# Mutating a minibinder against a Clp R domain-containing protein

The target was a Clp R domain-containing protein from Planctomycetia.

Target sequence: MNYDSLLLTDHAKRILIDAESRSRQMQCAGTNGAHVLLAIPRTPRTFAKLILDELDVNLVHARREVENALRADETGAASTDTIALIVENARLHVKNRRFPFVGSEHILLSIFELGEPCVCSAFERLGVPLQRAIACAERLIDEYG

Starting binder: MKKLSEMSEKELFRQFRQFVRIMHAASQNGGVLSPELLKAIKEHYEYLENSGPKYLDAFGEYLSKEQFKQFIKEQEEKQ

The predicted pose of the binder on its target:
């Protein structure tokens, strides 16, 4: 019921757990921001999804592009486990805004900022540069928060 | 005090997120909220719960119905 002051929301936890499960299903050596992006649509109506909707990201097309980017990157970021880095960067955003929980919106912003090659490649193919994605996420988080 | 029905979506979520901060701080520090503040939090939650799926879904990310009920129960026991 109560979480520590810097703990993840239940939805953010579910997203990260699903990302690790998906990485295993894809037989990847580690779990990264691309796997997290694939997991977000499975948790309905999160703040992260609200941001993706604002960016006009079609989640079906995004899934395909992210999966393709993961499969094409056999030696780079797809083989590296970056979940801890994603969460630590998200925690800084929460602290900077004095909010008690790391939510899906902070996880998503962290993923955009880290700019892992698979994520960057997928979003370029979707026509959404990561700099635009970062600005949108920051704007919505600040406006709602 | 502005009526909930007169608040924009942005104002409703901003105020809700402030209540989340207050509730969390009280839980972490064993704090007891004033009856007036507790009533305001309950009214805001009920309004969002009744306002439709968009508000309910966004609300659920930060505070489940079960977590809210437990918080209210704990605060009322401290009154």
């Amino acid at each position: 019921m109560n979480y520590d002051s810097l703990l993840l929301t239940d939805h953010a936890k579910r997203i990260l757990i699903d990302a690790e499960s998906r990485s295993r299903q894809m037989q990847c050596a580690g779990t990264n921001g691309a796997h997290v992006l694939l997991a977000i649509p499975r948790t309905p109506r999160t703040f992260a999804k609200l941001i993706l909707d604002e960016l006009d990201v079609n989640l079906v097309h995004a899934r395909r592009e992210v999966e393709n980017a993961l499969r094409a990157d056999e030696t780079g970021a797809a083989s590296t486990d970056t979940i801890a880095l994603i969460v630590e960067n998200a925690r800084l955003h929460v602290k900077n805004r004095r909010f008690p929980f790391v939510g899906s919106e902070h996880i998503l912003l962290s993923i955009f900022e880290l700019g892992e090659p698979c994520v960057c490649s997928a979003f370029e193919r979707l026509g959404v540069p990561l700099q635009r994605a970062i600005a949108c996420a920051e704007r919505l988080i600040d406006e709602y928060g | 005090m502005k009526k909930l029905s007169e608040m924009s979506e942005k104002e409703l979520f901003r105020q809700f997120r402030q209540f989340v901060r207050i509730m969390h701080a009280a839980s972490q520090n064993g704090g007891v909220l004033s009856p007036e503040l507790l009533k305001a939090i309950k009214e805001h939650y009920e309004y969002l719960e009744n306002s439709g799926p968009k508000y309910l879904d966004a609300f659920g990310e930060y505070l489940s119905k079960e977590q809210f009920k437990q918080f209210i129960k704990e605060q009322e026991e401290k009154q």

All structures and effects described here were computed, not measured.

## Round 1: R14A

Introducing R14A into the binder lowered its predicted affinity. The arginine, in helix 1, had hydrogen-bonded to the backbone of target E143, which alanine's methyl group cannot do. The variant could not be placed reliably on the target, and the starting design remained the current lead.

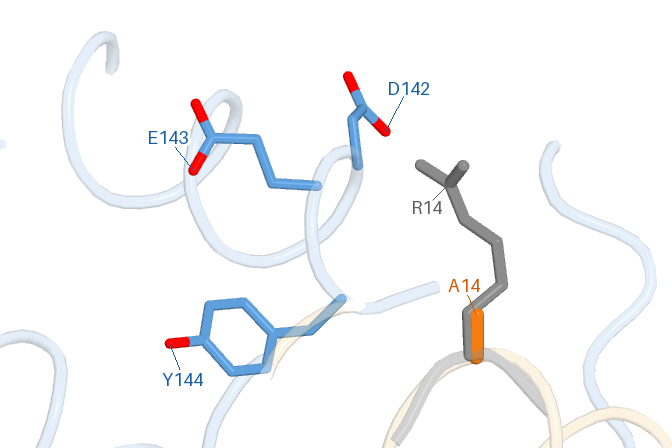
R14A laid onto the earlier pose near target D142, E143 and Y144, with the old side chain gray, the new one orange and target residues blue. Throughout, dashed lines are the polar contacts of just the one model drawn; the text follows the consensus of the predictions, so the two can differ.

## Round 2: H24I and Q67I

In the H24I/Q67I variant, predicted binding was much weaker than in the current lead. Binder H24, in helix 1, had rested against target P100 and F101, while Q67, in helix 3, only grazed target M1. No dependable complex emerged. A branched isoleucine may fit those rings less well than a flat histidine, but neither mutation was tested alone. Both were dropped.

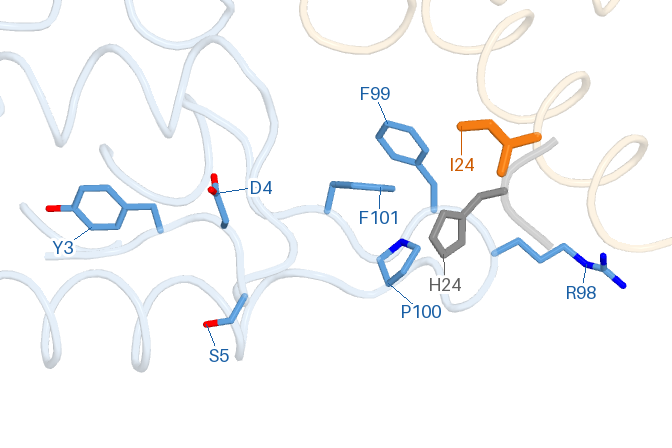
H24I with target residues including F99, P100 and F101.

## Round 3: Y62H

With Y62H introduced, predicted affinity rose sharply, and this variant became the current lead. The loop tyrosine had packed against target T9 and F99 and hydrogen-bonded to target E105. The smaller histidine only brushed target T9, F99 and F101.

The binder shifted, gaining a backbone hydrogen bond from its D57 to target H11, while its K10, F13 and R14 lost contacts with target E143 and Y144. These contacts do not readily explain the gain, though a smaller ring may have let the loop settle better.

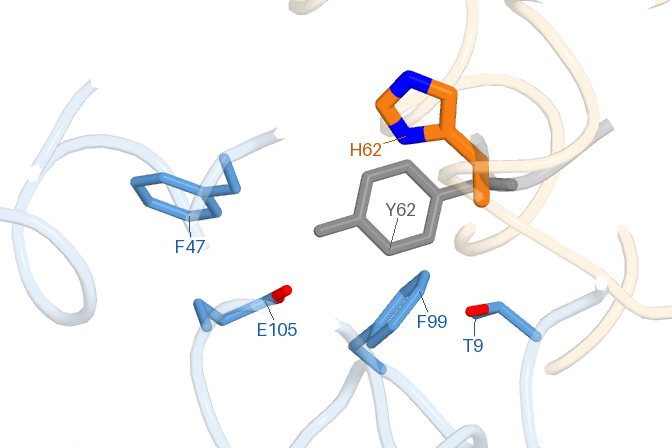
Y62H with target T9, F47, F99 and E105.

## Round 4: E66W

Carrying E66W, the binder was predicted to bind about as well as the current lead. The helix 3 glutamate had sat near target D4, another negative charge. Tryptophan removed that pairing but found no lasting contact of its own, and was not kept.

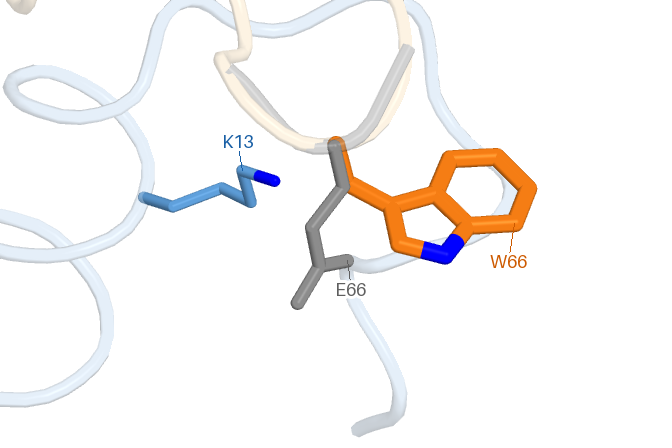
E66W with target K13.

## Round 5: G60T and E61Y

With G60T and E61Y present, the binder's modelled hold loosened greatly. In the loop, G60 had made backbone hydrogen bonds with target D10 and H11. Binder E61 had hydrogen-bonded to target H11, S104 and the F47 backbone.

The variant had no trustworthy position on the target and was discarded. Threonine restricts a backbone more than glycine, and tyrosine cannot reproduce a carboxylate's bonding, so either could have been responsible.

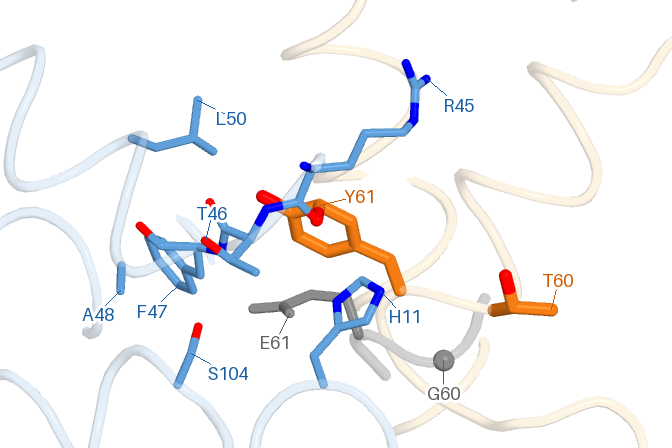
G60T and E61Y with target residues including H11, T46, F47 and S104.

## Round 6: E61F and K65R

Together, E61F and K65R seemed to hurt predicted binding badly. Phenylalanine has no polar side-chain atoms to continue the hydrogen bonds of binder E61. K65, in helix 3, had formed a salt bridge with target D10, which arginine could in principle preserve. The complex could not be modelled with confidence, and the pair was dropped. Two aromatic replacements cast suspicion on losing E61, although neither came alone.

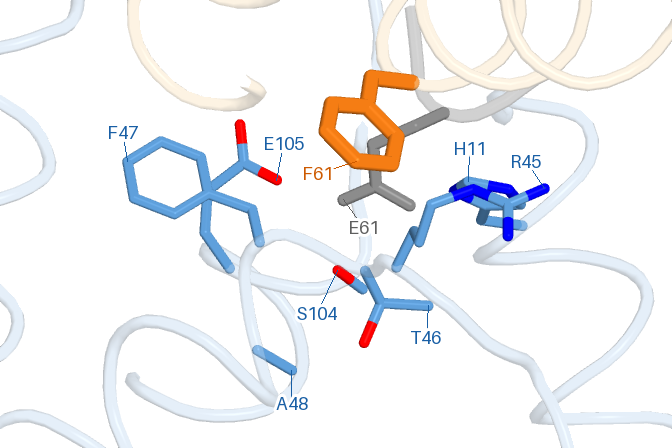
E61F with target residues including H11, T46, S104 and E105.

## Round 7: K54D

Introducing K54D greatly lowered predicted affinity. Both residues at this loop position made only glancing contact with target R45. An acid might seem a good match for that arginine, but no salt bridge formed. Instead, binder D57 lost its salt bridge to target R45, and binder R21 lost its packing against target R98. The harm may thus have been indirect, and K54 stayed.

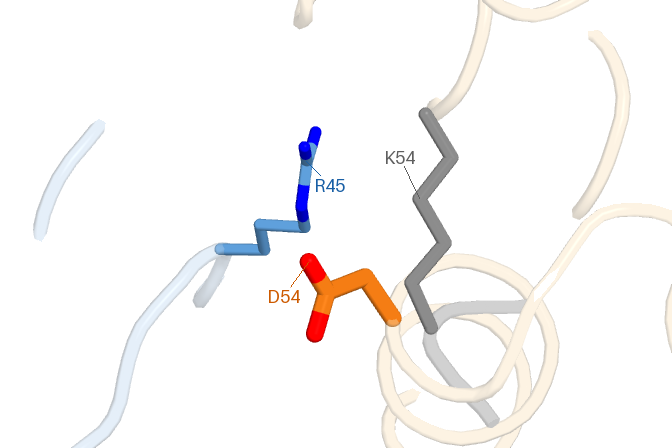
K54D with target R45.

## Round 8: F59P and E77K

In the F59P/E77K variant, predicted binding was stronger, making it the current lead, with Y62H retained. Neither position, 59 in the loop or 77 in helix 3, touched the target consistently before or after.

The binder shifted, and helix 1 re-engaged: K10 formed a salt bridge with target E143, R14 hydrogen-bonded to that residue's backbone, and F13 packed against target Y144. Binder R21 also stopped crowding the like-charged target R98. Proline may have stiffened the loop favorably, but the two mutations were never separated.

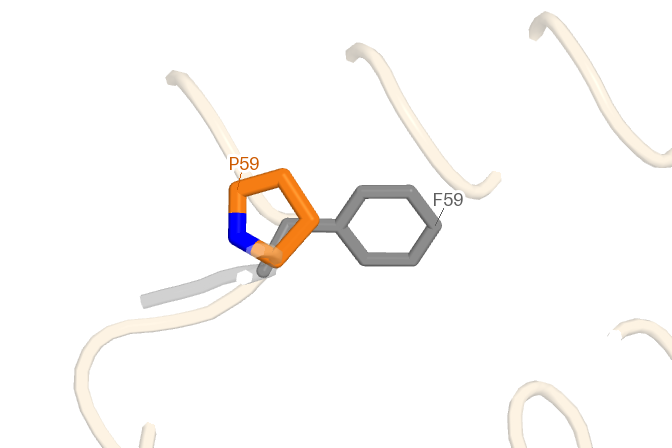
F59P, with no target residue close enough to be drawn.

## Round 9: F13A and R14K

With F13A and R14K introduced in helix 1, predicted affinity fell steeply. Binder F13 had packed against target F47 and Y144, whereas alanine reached only Y144. Lysine still lay against target Y144 but lacked the arginine's hydrogen bond to the target E143 backbone. Binder E61 also lost contacts with target T46 and F47, suggesting that the disturbance reached the loop. Neither mutation was kept.

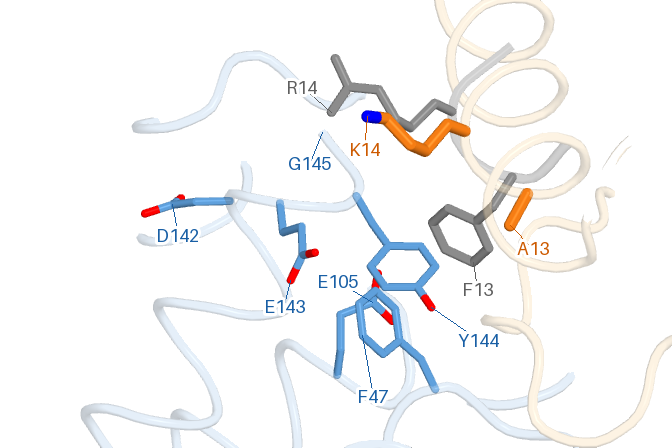
F13A and R14K with target residues including F47, E143 and Y144.

## Round 10: F13A and R17S

Carrying F13A and R17S, the binder was predicted to be far weaker than the current lead. Besides removing the F13 ring, this pair removed a helix 1 arginine that packed against target F99 and formed a salt bridge with target E105. Serine is too short and uncharged to substitute. No reliable complex was obtained, and the pair was set aside.

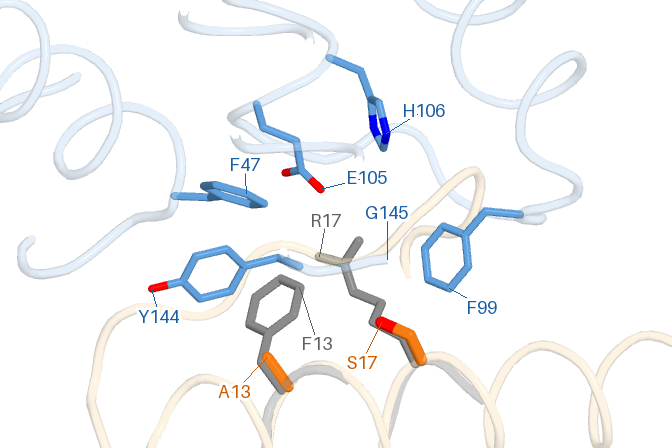
F13A and R17S laid onto the earlier pose, with target residues including F47, F99, E105 and Y144.

## Round 11: Q67K

With Q67K present, the binder's modelled hold stayed about the same. In the current lead, Q67 packed against target F101. Lysine preserved that contact and added target L7, plausibly through its long hydrocarbon stem. The extra contact brought no clear benefit, so glutamine stayed.

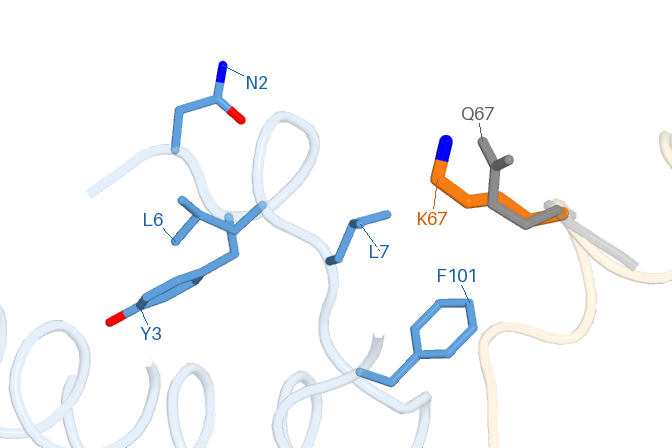
Q67K with target residues including L7 and F101.

## Round 12: R17S

R17S alone seemed to hurt predicted binding severely. Without the arginine that spanned target F99 and E105, the binder again had no convincing placement. This mutation was therefore enough for a loss like that in round 10, and it was rejected.

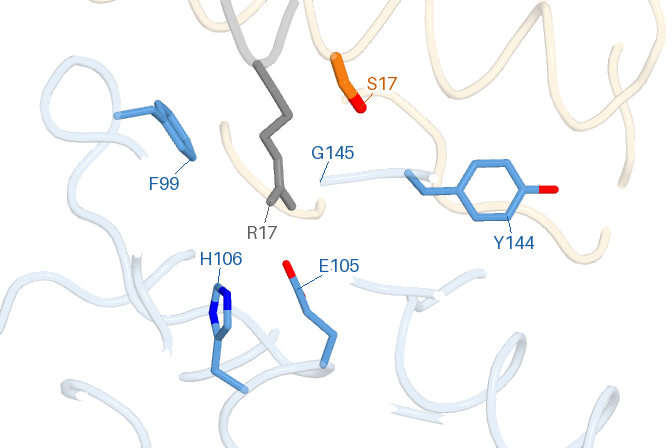
R17S with target residues including F99, E105 and Y144.

## Round 13: R14K and P35K

Introducing R14K and P35K lowered predicted affinity considerably. Lysine 14 again touched target Y144 without bonding to the target E143 backbone. Position 35, in helix 2, made no persistent target contact as either residue. Elsewhere, some contacts formed and others broke, including the backbone hydrogen bond between binder L63 and target D10. The current lead was unchanged.

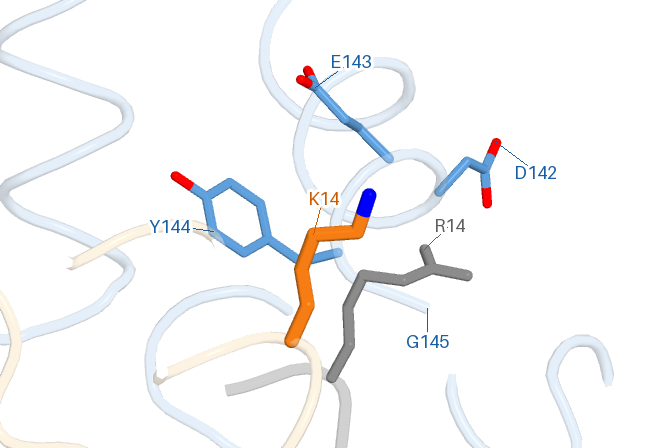
R14K with target D142, E143, Y144 and G145.

## Round 14: R14K

In the R14K variant, predicted binding was weaker than in the current lead, so arginine stayed. The hydrogen bond to the target E143 backbone disappeared, and a new salt bridge between binder D57 and target R45 did not compensate.

Since both alanine and lysine fared worse, arginine's reach and hydrogen-bonding head probably mattered beyond its charge. The larger losses in rounds 9 and 13 suggested that F13A and P35K each added harm alongside R14K.

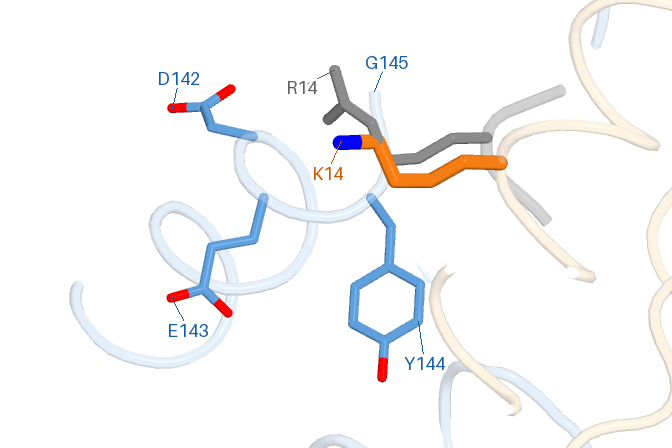
R14K on its own, with target D142, E143, Y144 and G145.

## Round 15: E66A

With E66A introduced, predicted affinity fell. Neither glutamate nor alanine made a stable target contact here, so the contacts did not explain the decline. Tryptophan had been tolerated in an earlier lead, which argued against a strict need for negative charge. E66 was retained.

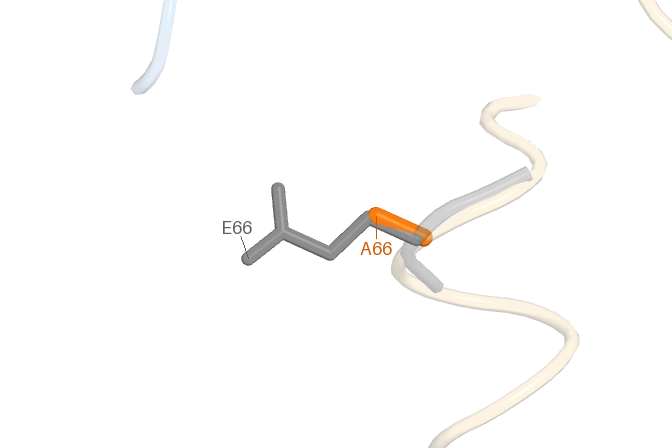
E66A, with no target residue close enough to be drawn.

## Round 16: E66A and F68L

Carrying E66A and F68L, the binder was probably weaker than the current lead, by prediction. Neither helix 3 position contacted the target steadily, before or after. The binder shifted, and the salt bridge to target E143 passed from its K10 to its R14. Because E66A alone had also produced a decline, F68L could not be blamed. Both were dropped.

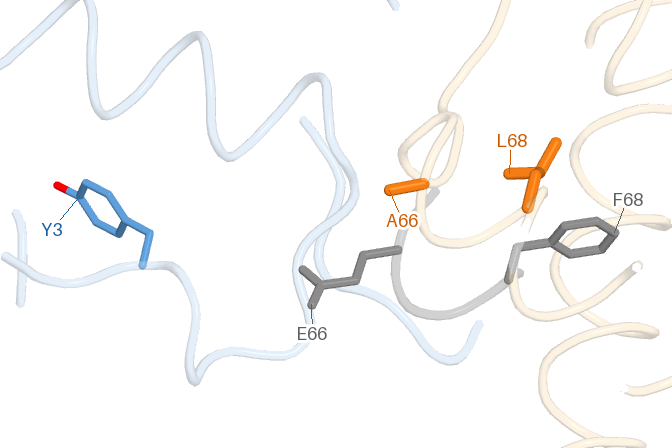
E66A and F68L with target Y3.

## Round 17: L56F and F68L

With L56F and F68L present, the modelled hold loosened markedly. Loop residue L56 had skimmed target R45, T46 and F47. As phenylalanine, it made a backbone hydrogen bond to target H11, while position 68 still had no regular contact.

The binder moved, and its G60 lost both backbone bonds to target D10 and H11. The bulkier ring may have displaced the loop, although L56F was not tested alone. The pair was not kept.

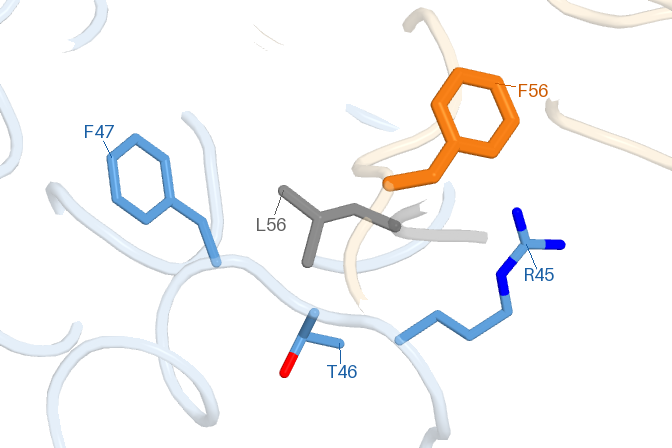
L56F with target R45, T46 and F47.

## Round 18: D57I

D57I seemed to hurt predicted binding. The loop aspartate had only grazed target R45 in the current lead, whereas isoleucine packed against target F47 and L50. However, binder G60, E61 and L63 lost hydrogen bonds to target H11, F47 and D10, respectively. The new hydrophobic contact apparently cost more than it gained, and D57 stayed.

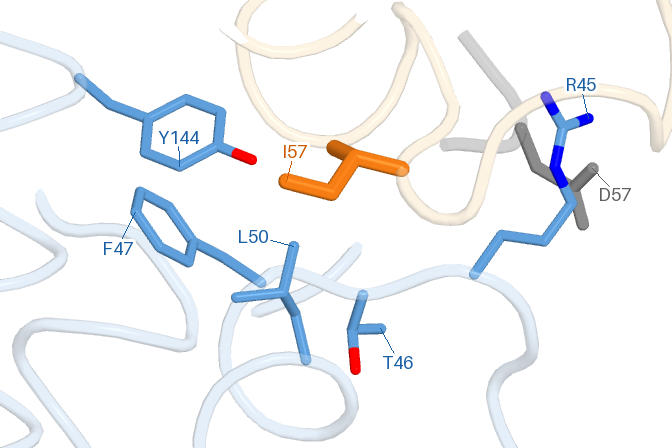
D57I, with the old binder laid onto the new pose, near target residues including R45, F47 and L50.

## The final design

The best design came from round 8 and carried Y62H, F59P and E77K. It was predicted to bind far better than the start, with a confidently modelled interface.

Final sequence: MKKLSEMSEKELFRQFRQFVRIMHAASQNGGVLSPELLKAIKEHYEYLENSGPKYLDAPGEHLSKEQFKQFIKEQEKKQ

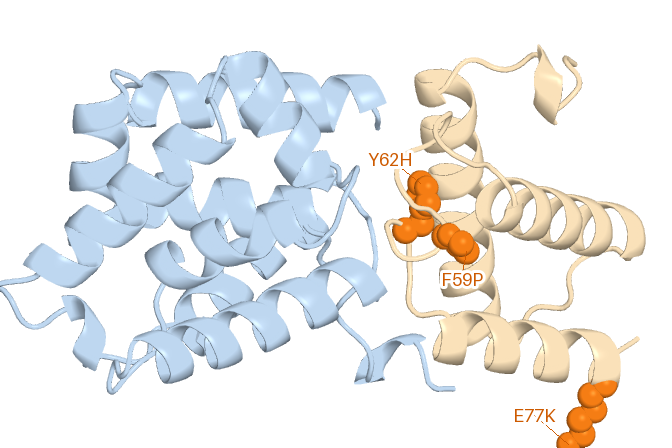
The final complex, with the target pale blue, the binder pale orange and the side chains that differ from the start as orange spheres.

## What this target wants

In the binder's helix 1, the predictions favor arginine at 17, spanning target F99 and E105, and at 14, bonding to the target E143 backbone. An aromatic residue at 13 appears to suit target F47 and Y144. Binder K10, V20, R21 and H24 completed this face, though none was tested alone.

In the binder's loop, the predictions favor histidine over tyrosine at 62, and proline at 59 when paired with K77 in helix 3. They also favor preserving G60, E61 and L63, whose hydrogen bonds held target D10, H11, F47 and S104.

The predictions argue against shortening binder R14 or R17, aspartate at 54, alanine at 66 and probably aromatics at 61. Hydrophobic additions at 56 or 57 also deserve caution, because both coincided with broken hydrogen bonds along the loop.